# Side-chain requirements of a minibinder for ribosomal protein uS7m

A protein surface that mixes hydrophobic side chains with lysines and arginines poses a chemical problem: a binder must cover the nonpolar groups without stranding the charges away from water. The site considered here, on the small ribosomal subunit protein uS7m of Dictyostelium discoideum, is such a surface. All structures and outcomes below are computational predictions, not experimental findings.

Target sequence: MIIKVQKTFEKRLINAFMRKGNYIKAEKIYLKVVNRLSTIGIKNSYQFIRETLLKMTPIMGVVKKKRGVKELIYPKYLEPEMGEKLAIKWLKKTVAKFKGELLIENIVEEFVKASKDQGEVVKEKWALYKEVRYAISCNTRKGHHKSFVEQKLKATQRRKWY

Starting 91-residue minibinder: DDDDDDDDDEDFIKHMLGYFDEMVEEMLKKIKRRGKSGNSETVEKLRKAVKDAYKMEERIQELLEKGGVEDAVDAILAAMHKTFIVVVLSQ

Modelled complex:
Amino acid sequence: MIIKVQKTFEKRLINAFMRKGNYIKAEKIYLKVVNRLSTIGIKNSYQFIRETLLKMTPIMGVVKKKRGVKELIYPKYLEPEMGEKLAIKWLKKTVAKFKGELLIENIVEEFVKASKDQGEVVKEKWALYKEVRYAISCNTRKGHHKSFVEQKLKATQRRKWY
Amino acid sequence: DDDDDDDDDEDFIKHMLGYFDEMVEEMLKKIKRRGKSGNSETVEKLRKAVKDAYKMEERIQELLEKGGVEDAVDAILAAMHKTFIVVVLSQ
Repeated sequence: MIIKVQKTFEKRLINAFMRKGNYIKAEKIYLKVVNRLSTIGIKNSYQFIRETLLKMTPIMGVVKKKRGVKELIYPKYLEPEMGEKLAIKWLKKTVAKFKGELLIENIVEEFVKASKDQGEVVKEKWALYKEVRYAISCNTRKGHHKSFVEQKLKATQRRKWY
Repeated sequence: DDDDDDDDDEDFIKHMLGYFDEMVEEMLKKIKRRGKSGNSETVEKLRKAVKDAYKMEERIQELLEKGGVEDAVDAILAAMHKTFIVVVLSQ
């Protein structure tokens, strides 16, 4: 079982559990997480981990540009690989203080919480999405921004109503 | 009232909606390729996701018509994320 499937996301996830370069120990941590998820009733733990990691993965972020004294904020799409790296970074941060079996329990708990749209990693994603929402608002015509492209929108709105 | 806002192409909400439409089209292409029967777990997940995406598009349009721009942005982000998950898993 442990030697059959090596996927790019699995290696990245195992590397996130690695401490002091000990990949074998990190791989054992990952396998214990998989086993623990099966014990609590998850039928396909590998697929559950993949699906839940995607729930943790942001698809948008922000970029900030400075123009003189102003700082402009823009939304941007994140490539899936970059979003996955962010999600794994947040997971690593969340469980960094735990060791031994407590580490296993907290990784499992975080995956279970994230599958229900809860937990610390999902909170980090929501915090990022709050910035994304703000950046989108700054770049949406309804009179909330003056970016290089919105001048035409103003001319259109002058025709009528809404 | 007349709606002549055909130069709204620089509006980022319209860009997001176009991006979402492309994600839905990708799901439809994946359904066609695998096709045919509804017995595959992947195909059934894709079909459900397309149905959900159409429902979310209806809600997004309702929010935009009411002038609820911030709520619409939240709905678009949620719709895109849900669709992203299905598209990635269906490779």

The binder initially contacts the target through its first and third helices. Each design introduces mutations into the parent, meaning the best binder so far.

1. Asp11Arg, Lys45Arg, Asp74Thr and Leu89Tyr are introduced together. In the parent, Asp11 grazes target Thr140 and Arg141, Lys45 has no stable partner, Asp74 forms a salt bridge with target Arg133, and Leu89 lies against target Glu51 and Leu54. Predicted engagement of the target wanes sharply. No reliable complex emerges, so the loss cannot be traced to one mutation.

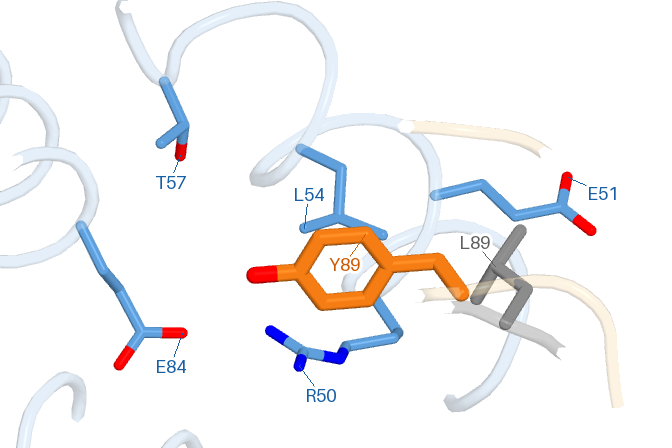
Leu89Tyr on the parent's pose near target Glu51 and Leu54, with the old side chain gray, the new orange and target residues blue. These views use one predicted model apiece and draw its polar contacts as dashes; only those that persist from model to model count as bonds in the text.

2. Asp11Pro alters the first-helix aspartate that skims target Thr140 and Arg141. With proline in place, the binder is predicted to roughly match the parent, which is retained. Proline finds no lasting contact, while a shift brings binder Leu77 against target Tyr129. The aspartate appears dispensable.

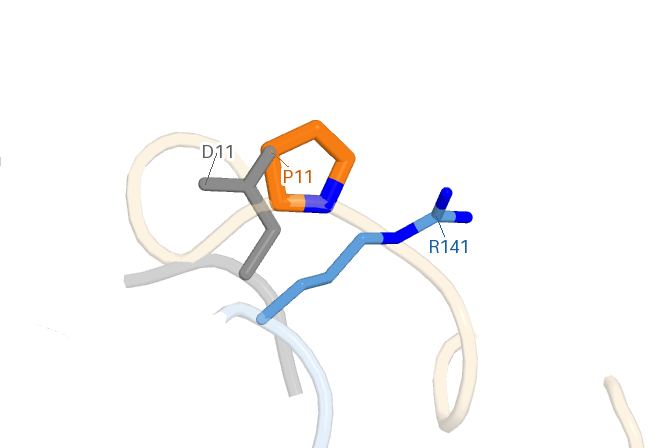
Asp11Pro near target Arg141, with the parent superposed on the new pose.

3. Glu70Asp, His81Met, Val88Thr and Leu89Ile all lie in the third helix. Glu70 brushes target Arg133, Val88 and Leu89 cover target Leu54, and His81 hydrogen-bonds to target Lys125 and the backbone of Leu54 and Thr57. The computed outcome is a loss of binding. Asp70 gains a hydrogen bond to target Ser137, and positions 88 and 89 keep their partners. Met81 meets target Ile59, Trp126 and Tyr129 but lacks histidine's hydrogen bonds, a plausible cause that this combination does not isolate.

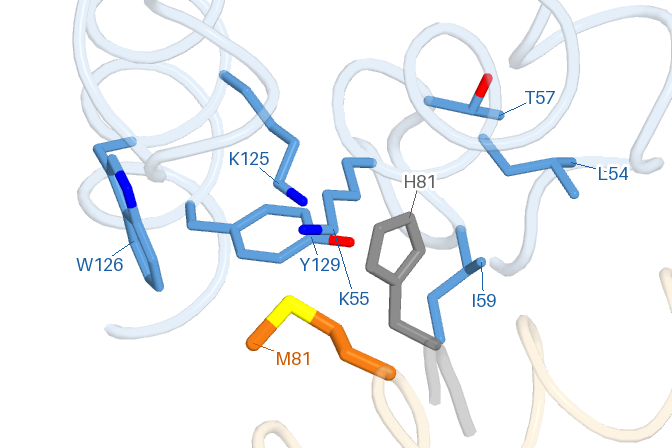
His81Met among target Leu54, Thr57, Ile59, Lys125, Trp126 and Tyr129.

4. Ile13Phe, Tyr19Asn, Glu70Gln and Leu89Ile replace residues that touch, respectively, target Thr140, Tyr77, Arg133 (lightly), and Glu51 with Leu54. Modelled binding is essentially unchanged, and the parent stays. Phe13 extends to target His145, while Asn19 and Gln70 hydrogen-bond to target Tyr77 and Ser137. Binder Met80 leaves target Ile59 as the pose moves, so gains and losses may cancel.

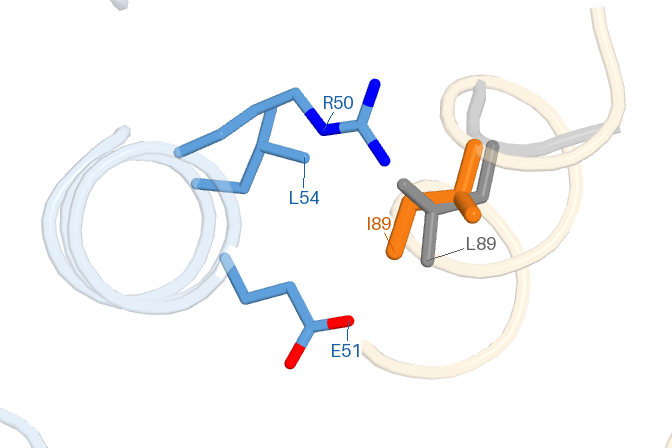
Leu89Ile beside target Arg50, Glu51 and Leu54, with the parent superposed.

5. Asp11Lys reverses the charge of the residue bordering target Thr140 and Arg141. In this variant, the predicted interaction is weakened. Lys11 sits near target Lys146, and binder Phe12 loses target Met60. Since proline removes the acid without evident cost, repulsion between like charges is the likelier explanation.

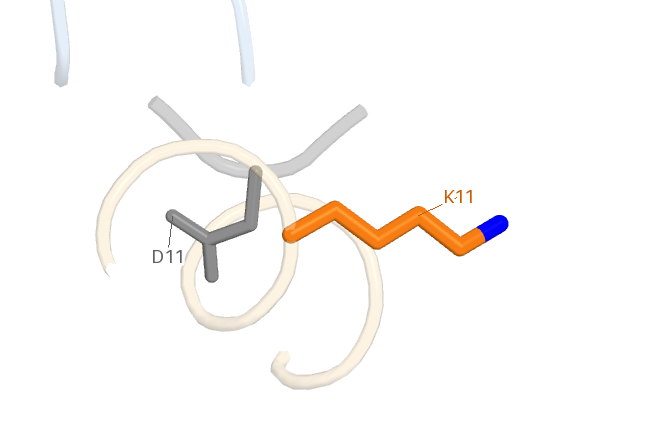
Asp11Lys, with the parent superposed on the new pose.

6. His15Tyr enlarges a first-helix residue that rests against target Tyr77 and hydrogen-bonds to it. Computed engagement falls steeply. Tyr15 scarcely reaches that ring, and the displaced binder loses contacts from Phe12, Val73 and Leu77 to target Pro75, Ile136 and Met60, respectively. Histidine's compact ring probably offers a bonding geometry that the longer phenol cannot reproduce.

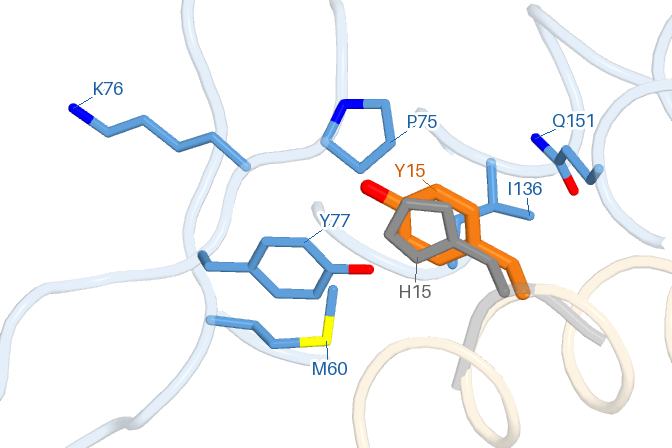
His15Tyr near target Met60, Pro75, Tyr77 and Ile136, with the parent superposed.

7. Asp7Glu, Asp74Leu, Phe84Glu and Ile85Met are combined. Asp7 is an unengaged loop residue, Asp74 pairs with target Arg133, Phe84 covers target Leu54, Thr57, Ile59 and Pro80, and Ile85 meets target Leu54 and Lys55. This binder is predicted to underperform the parent by a wide margin. It cannot be placed with confidence. Putting a carboxylate into phenylalanine's largely nonpolar surroundings is a reasonable suspect, although the other mutations may contribute.

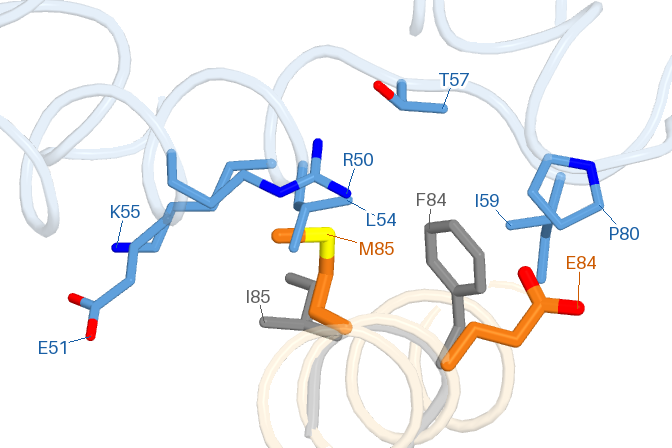
Phe84Glu and Ile85Met on the parent's pose, near target Leu54, Lys55, Ile59 and Pro80.

8. Asp11Leu puts a hydrophobic side chain where aspartate lightly touches target Thr140 and Arg141. The predicted outcome is no real change in binding, and the mutation is not kept. Leu11 meets target Lys146 and Val149, but binder Phe84 leaves target Thr57 and Pro80 in a wider rearrangement. Added packing at position 11 seems to bring little net benefit.

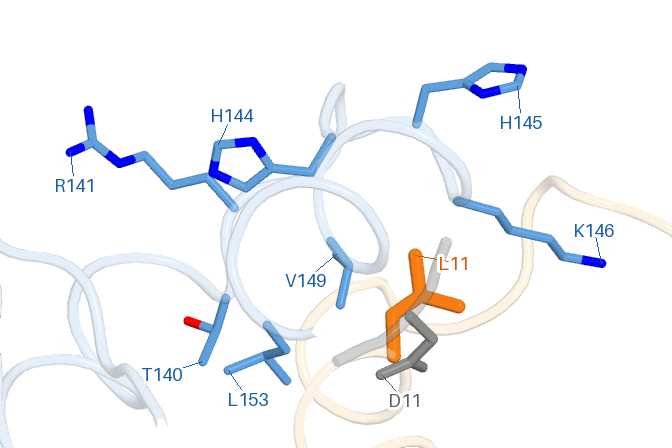
Asp11Leu near target Thr140, Arg141, Lys146 and Val149.

9. Leu89Arg changes the leucine lying against target Glu51 and Leu54, late in the third helix. Binding after this mutation is reduced, according to the prediction. Arginine still touches target Glu51, without forming a salt bridge, and gives up Leu54. The lost hydrophobic contact probably goes uncompensated.

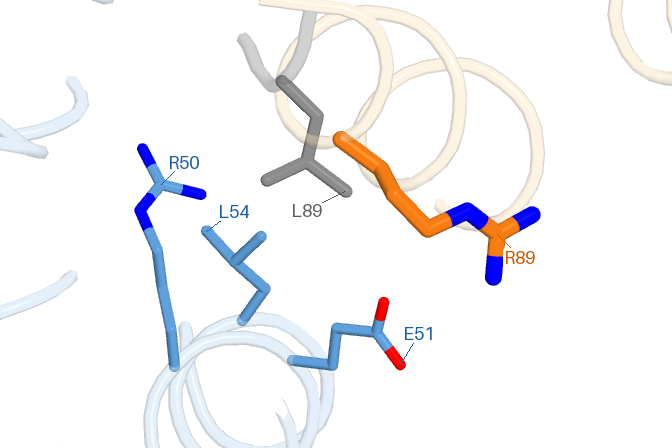
Leu89Arg beside target Arg50, Glu51 and Leu54.

10. Asp74Ile replaces the third-helix aspartate that forms a salt bridge with target Arg133. Predicted engagement intensifies, and this design becomes the parent. Ile74 stays against target Arg133 and also reaches Trp126. Contacts shift elsewhere too, but similar shifts bring no gain in designs 2 and 8, which points to nonpolar contact with the tryptophan as the likely benefit. Threonine and leucine here were accompanied by other mutations, so their own effects remain unknown.

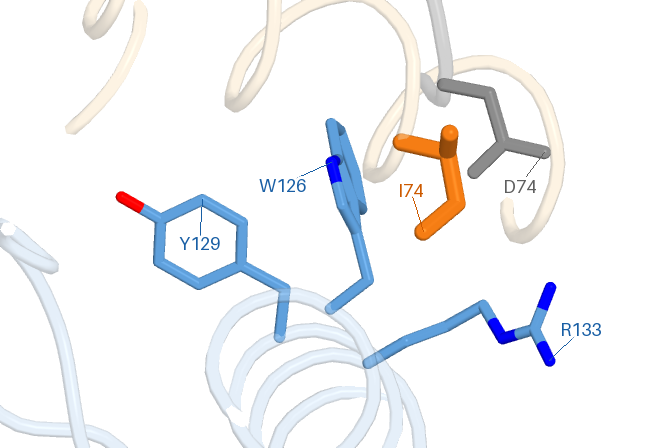
Asp74Ile with target Trp126, Tyr129 and Arg133.

11. Glu10Leu, Ile13Trp, Leu28Phe and Gln61Ser alter the first two helices. Of the original residues only Ile13 now touches the target, grazing its Ile136. With these in place, the binder is expected to fall far short of the parent. No dependable pose is available to explain this, though crowding by the bulky tryptophan is one possibility.

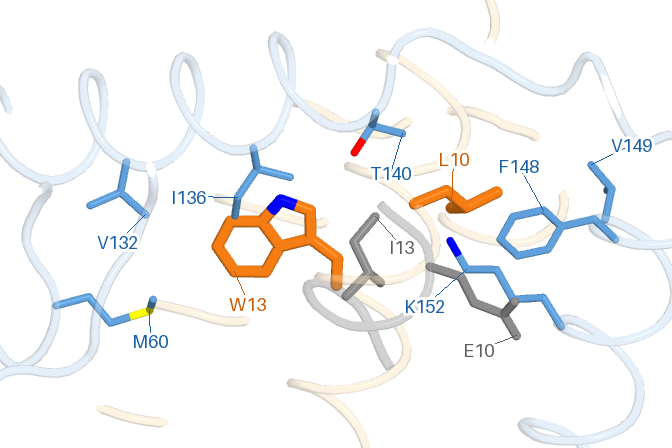
Ile13Trp and Glu10Leu on the parent's pose, near target Ile136, Thr140 and Val149.

12. Ile13Val shortens the same side chain at the edge of target Ile136. The computed outcome is no appreciable change in binding, so the parent stands. Val13 has no persistent partner, and binder Met16 loses target Met60. Position 13 apparently contributes little in this pose.

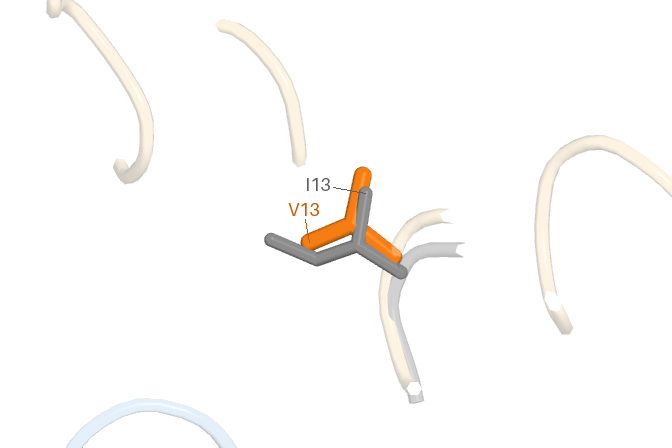
Ile13Val, with the parent superposed on the new pose.

13. Phe12His, Leu28Met, Glu57Gln and Gln61Asn come together. Phe12 lies against target Pro75 and Asn139, whereas the others lack regular contacts. Modelled binding is greatly reduced. His12 keeps those partners and adds target Ile136, and Met28, Gln57 and Asn61 all reach the target. However, binder Leu77 leaves target Val132, and binder His81 loses the hydrogen bond it makes to target Tyr129 in the parent. These losses, or greater polarity at position 12, may outweigh the additions, but the contacts give no clear answer.

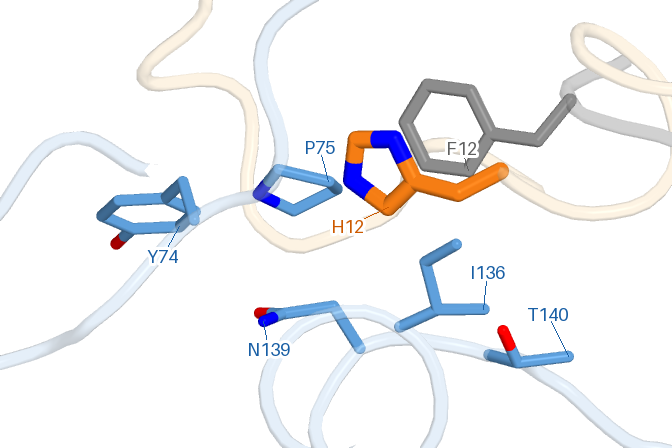
Phe12His among target Pro75, Ile136 and Asn139.

14. Glu57Ala and Glu65Ile, at unengaged second-helix positions, accompany Val73Asn and Met80Leu. Val73 rests on target Arg133 and Ile136, and Met80 on target Ile59 and Tyr77. In this variant, the predicted interaction is severely weakened. No trustworthy complex results. A polar amide at position 73 or a branched side chain at 80 could disturb the packing, but neither is tested alone.

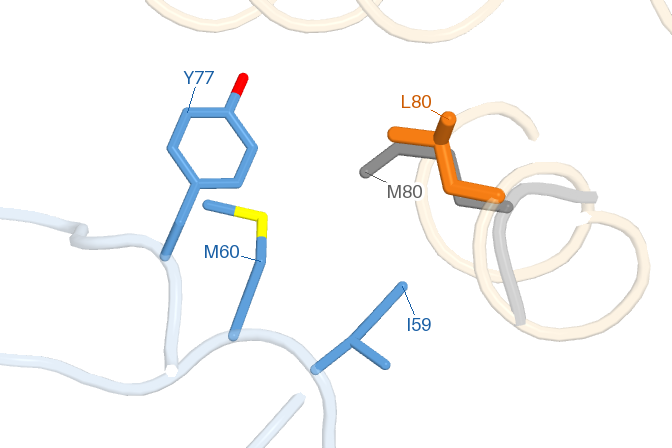
Met80Leu on the parent's pose, near target Ile59, Met60 and Tyr77.

15. Asp6Ala, Lys45Arg, His81Gln and Ile85Val are combined. Asp6 touches target His145 from a loop, Lys45 is unengaged, and Ile85 meets target Leu54 and Lys55. His81 hydrogen-bonds to target Tyr129 and the backbone of Leu54 and Thr57. The predicted interaction is strengthened, and all four mutations are kept. Ala6 makes no lasting contact, Val85 keeps its partners, and Arg45 forms a salt bridge from the second helix to target Glu51. Unlike methionine, Gln81 preserves the hydrogen bonds, as its amide can both donate and accept them. The new ion pair may help, but the credit cannot be apportioned.

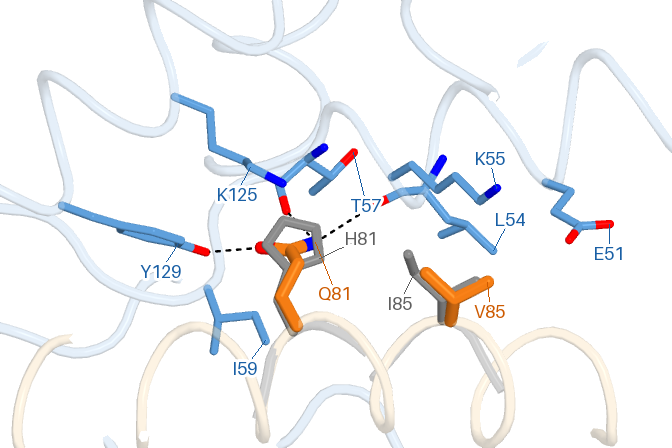
His81Gln and Ile85Val near target Leu54, Lys55, Thr57 and Tyr129, with the parent superposed.

Design 15 is the best overall. It carries Asp6Ala, Lys45Arg, Asp74Ile, His81Gln and Ile85Val, has a confidently modelled interface, and is predicted to bind far better than the starting design.

Final sequence: DDDDDADDDEDFIKHMLGYFDEMVEEMLKKIKRRGKSGNSETVERLRKAVKDAYKMEERIQELLEKGGVEDAVIAILAAMQKTFVVVVLSQ

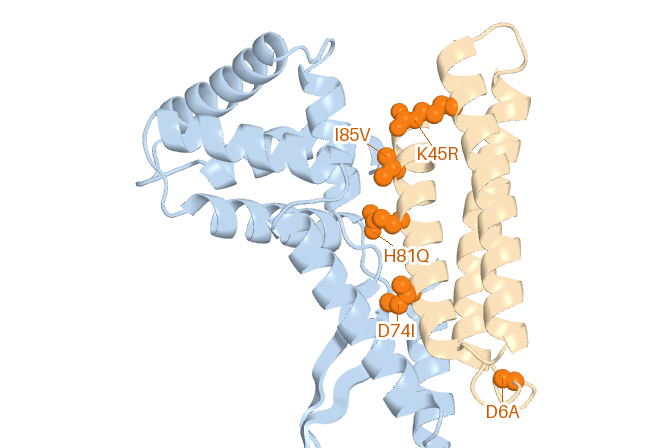
The final complex, with the target pale blue, the binder pale orange and the mutated side chains as orange spheres.

The predictions favor a largely hydrophobic face on the binder's third helix. Val73, Ile74, Leu77 and Met80 cover the region around target Ile59, Met60, Trp126, Arg133 and Ile136, while Phe84, Val85, Val88 and Leu89 surround target Leu54. Single mutations support aliphatic side chains at positions 74 and 89. Within this face, position 81 appears to need a hydrogen-bonding residue, glutamine or histidine, that reaches the target backbone. On the first helix, the predictions favor His15 against target Tyr77 and, less certainly, phenylalanine at position 12. Binder Arg45 opposite target Glu51 is a plausible addition.

The clearest choices to avoid are tyrosine at binder position 15, positive charge at 11 and arginine at 89. Combined mutations also caution against charge at 84, polarity at 73 and tryptophan at 13. New contacts alone do not reliably improve predicted binding when established ones are lost in exchange.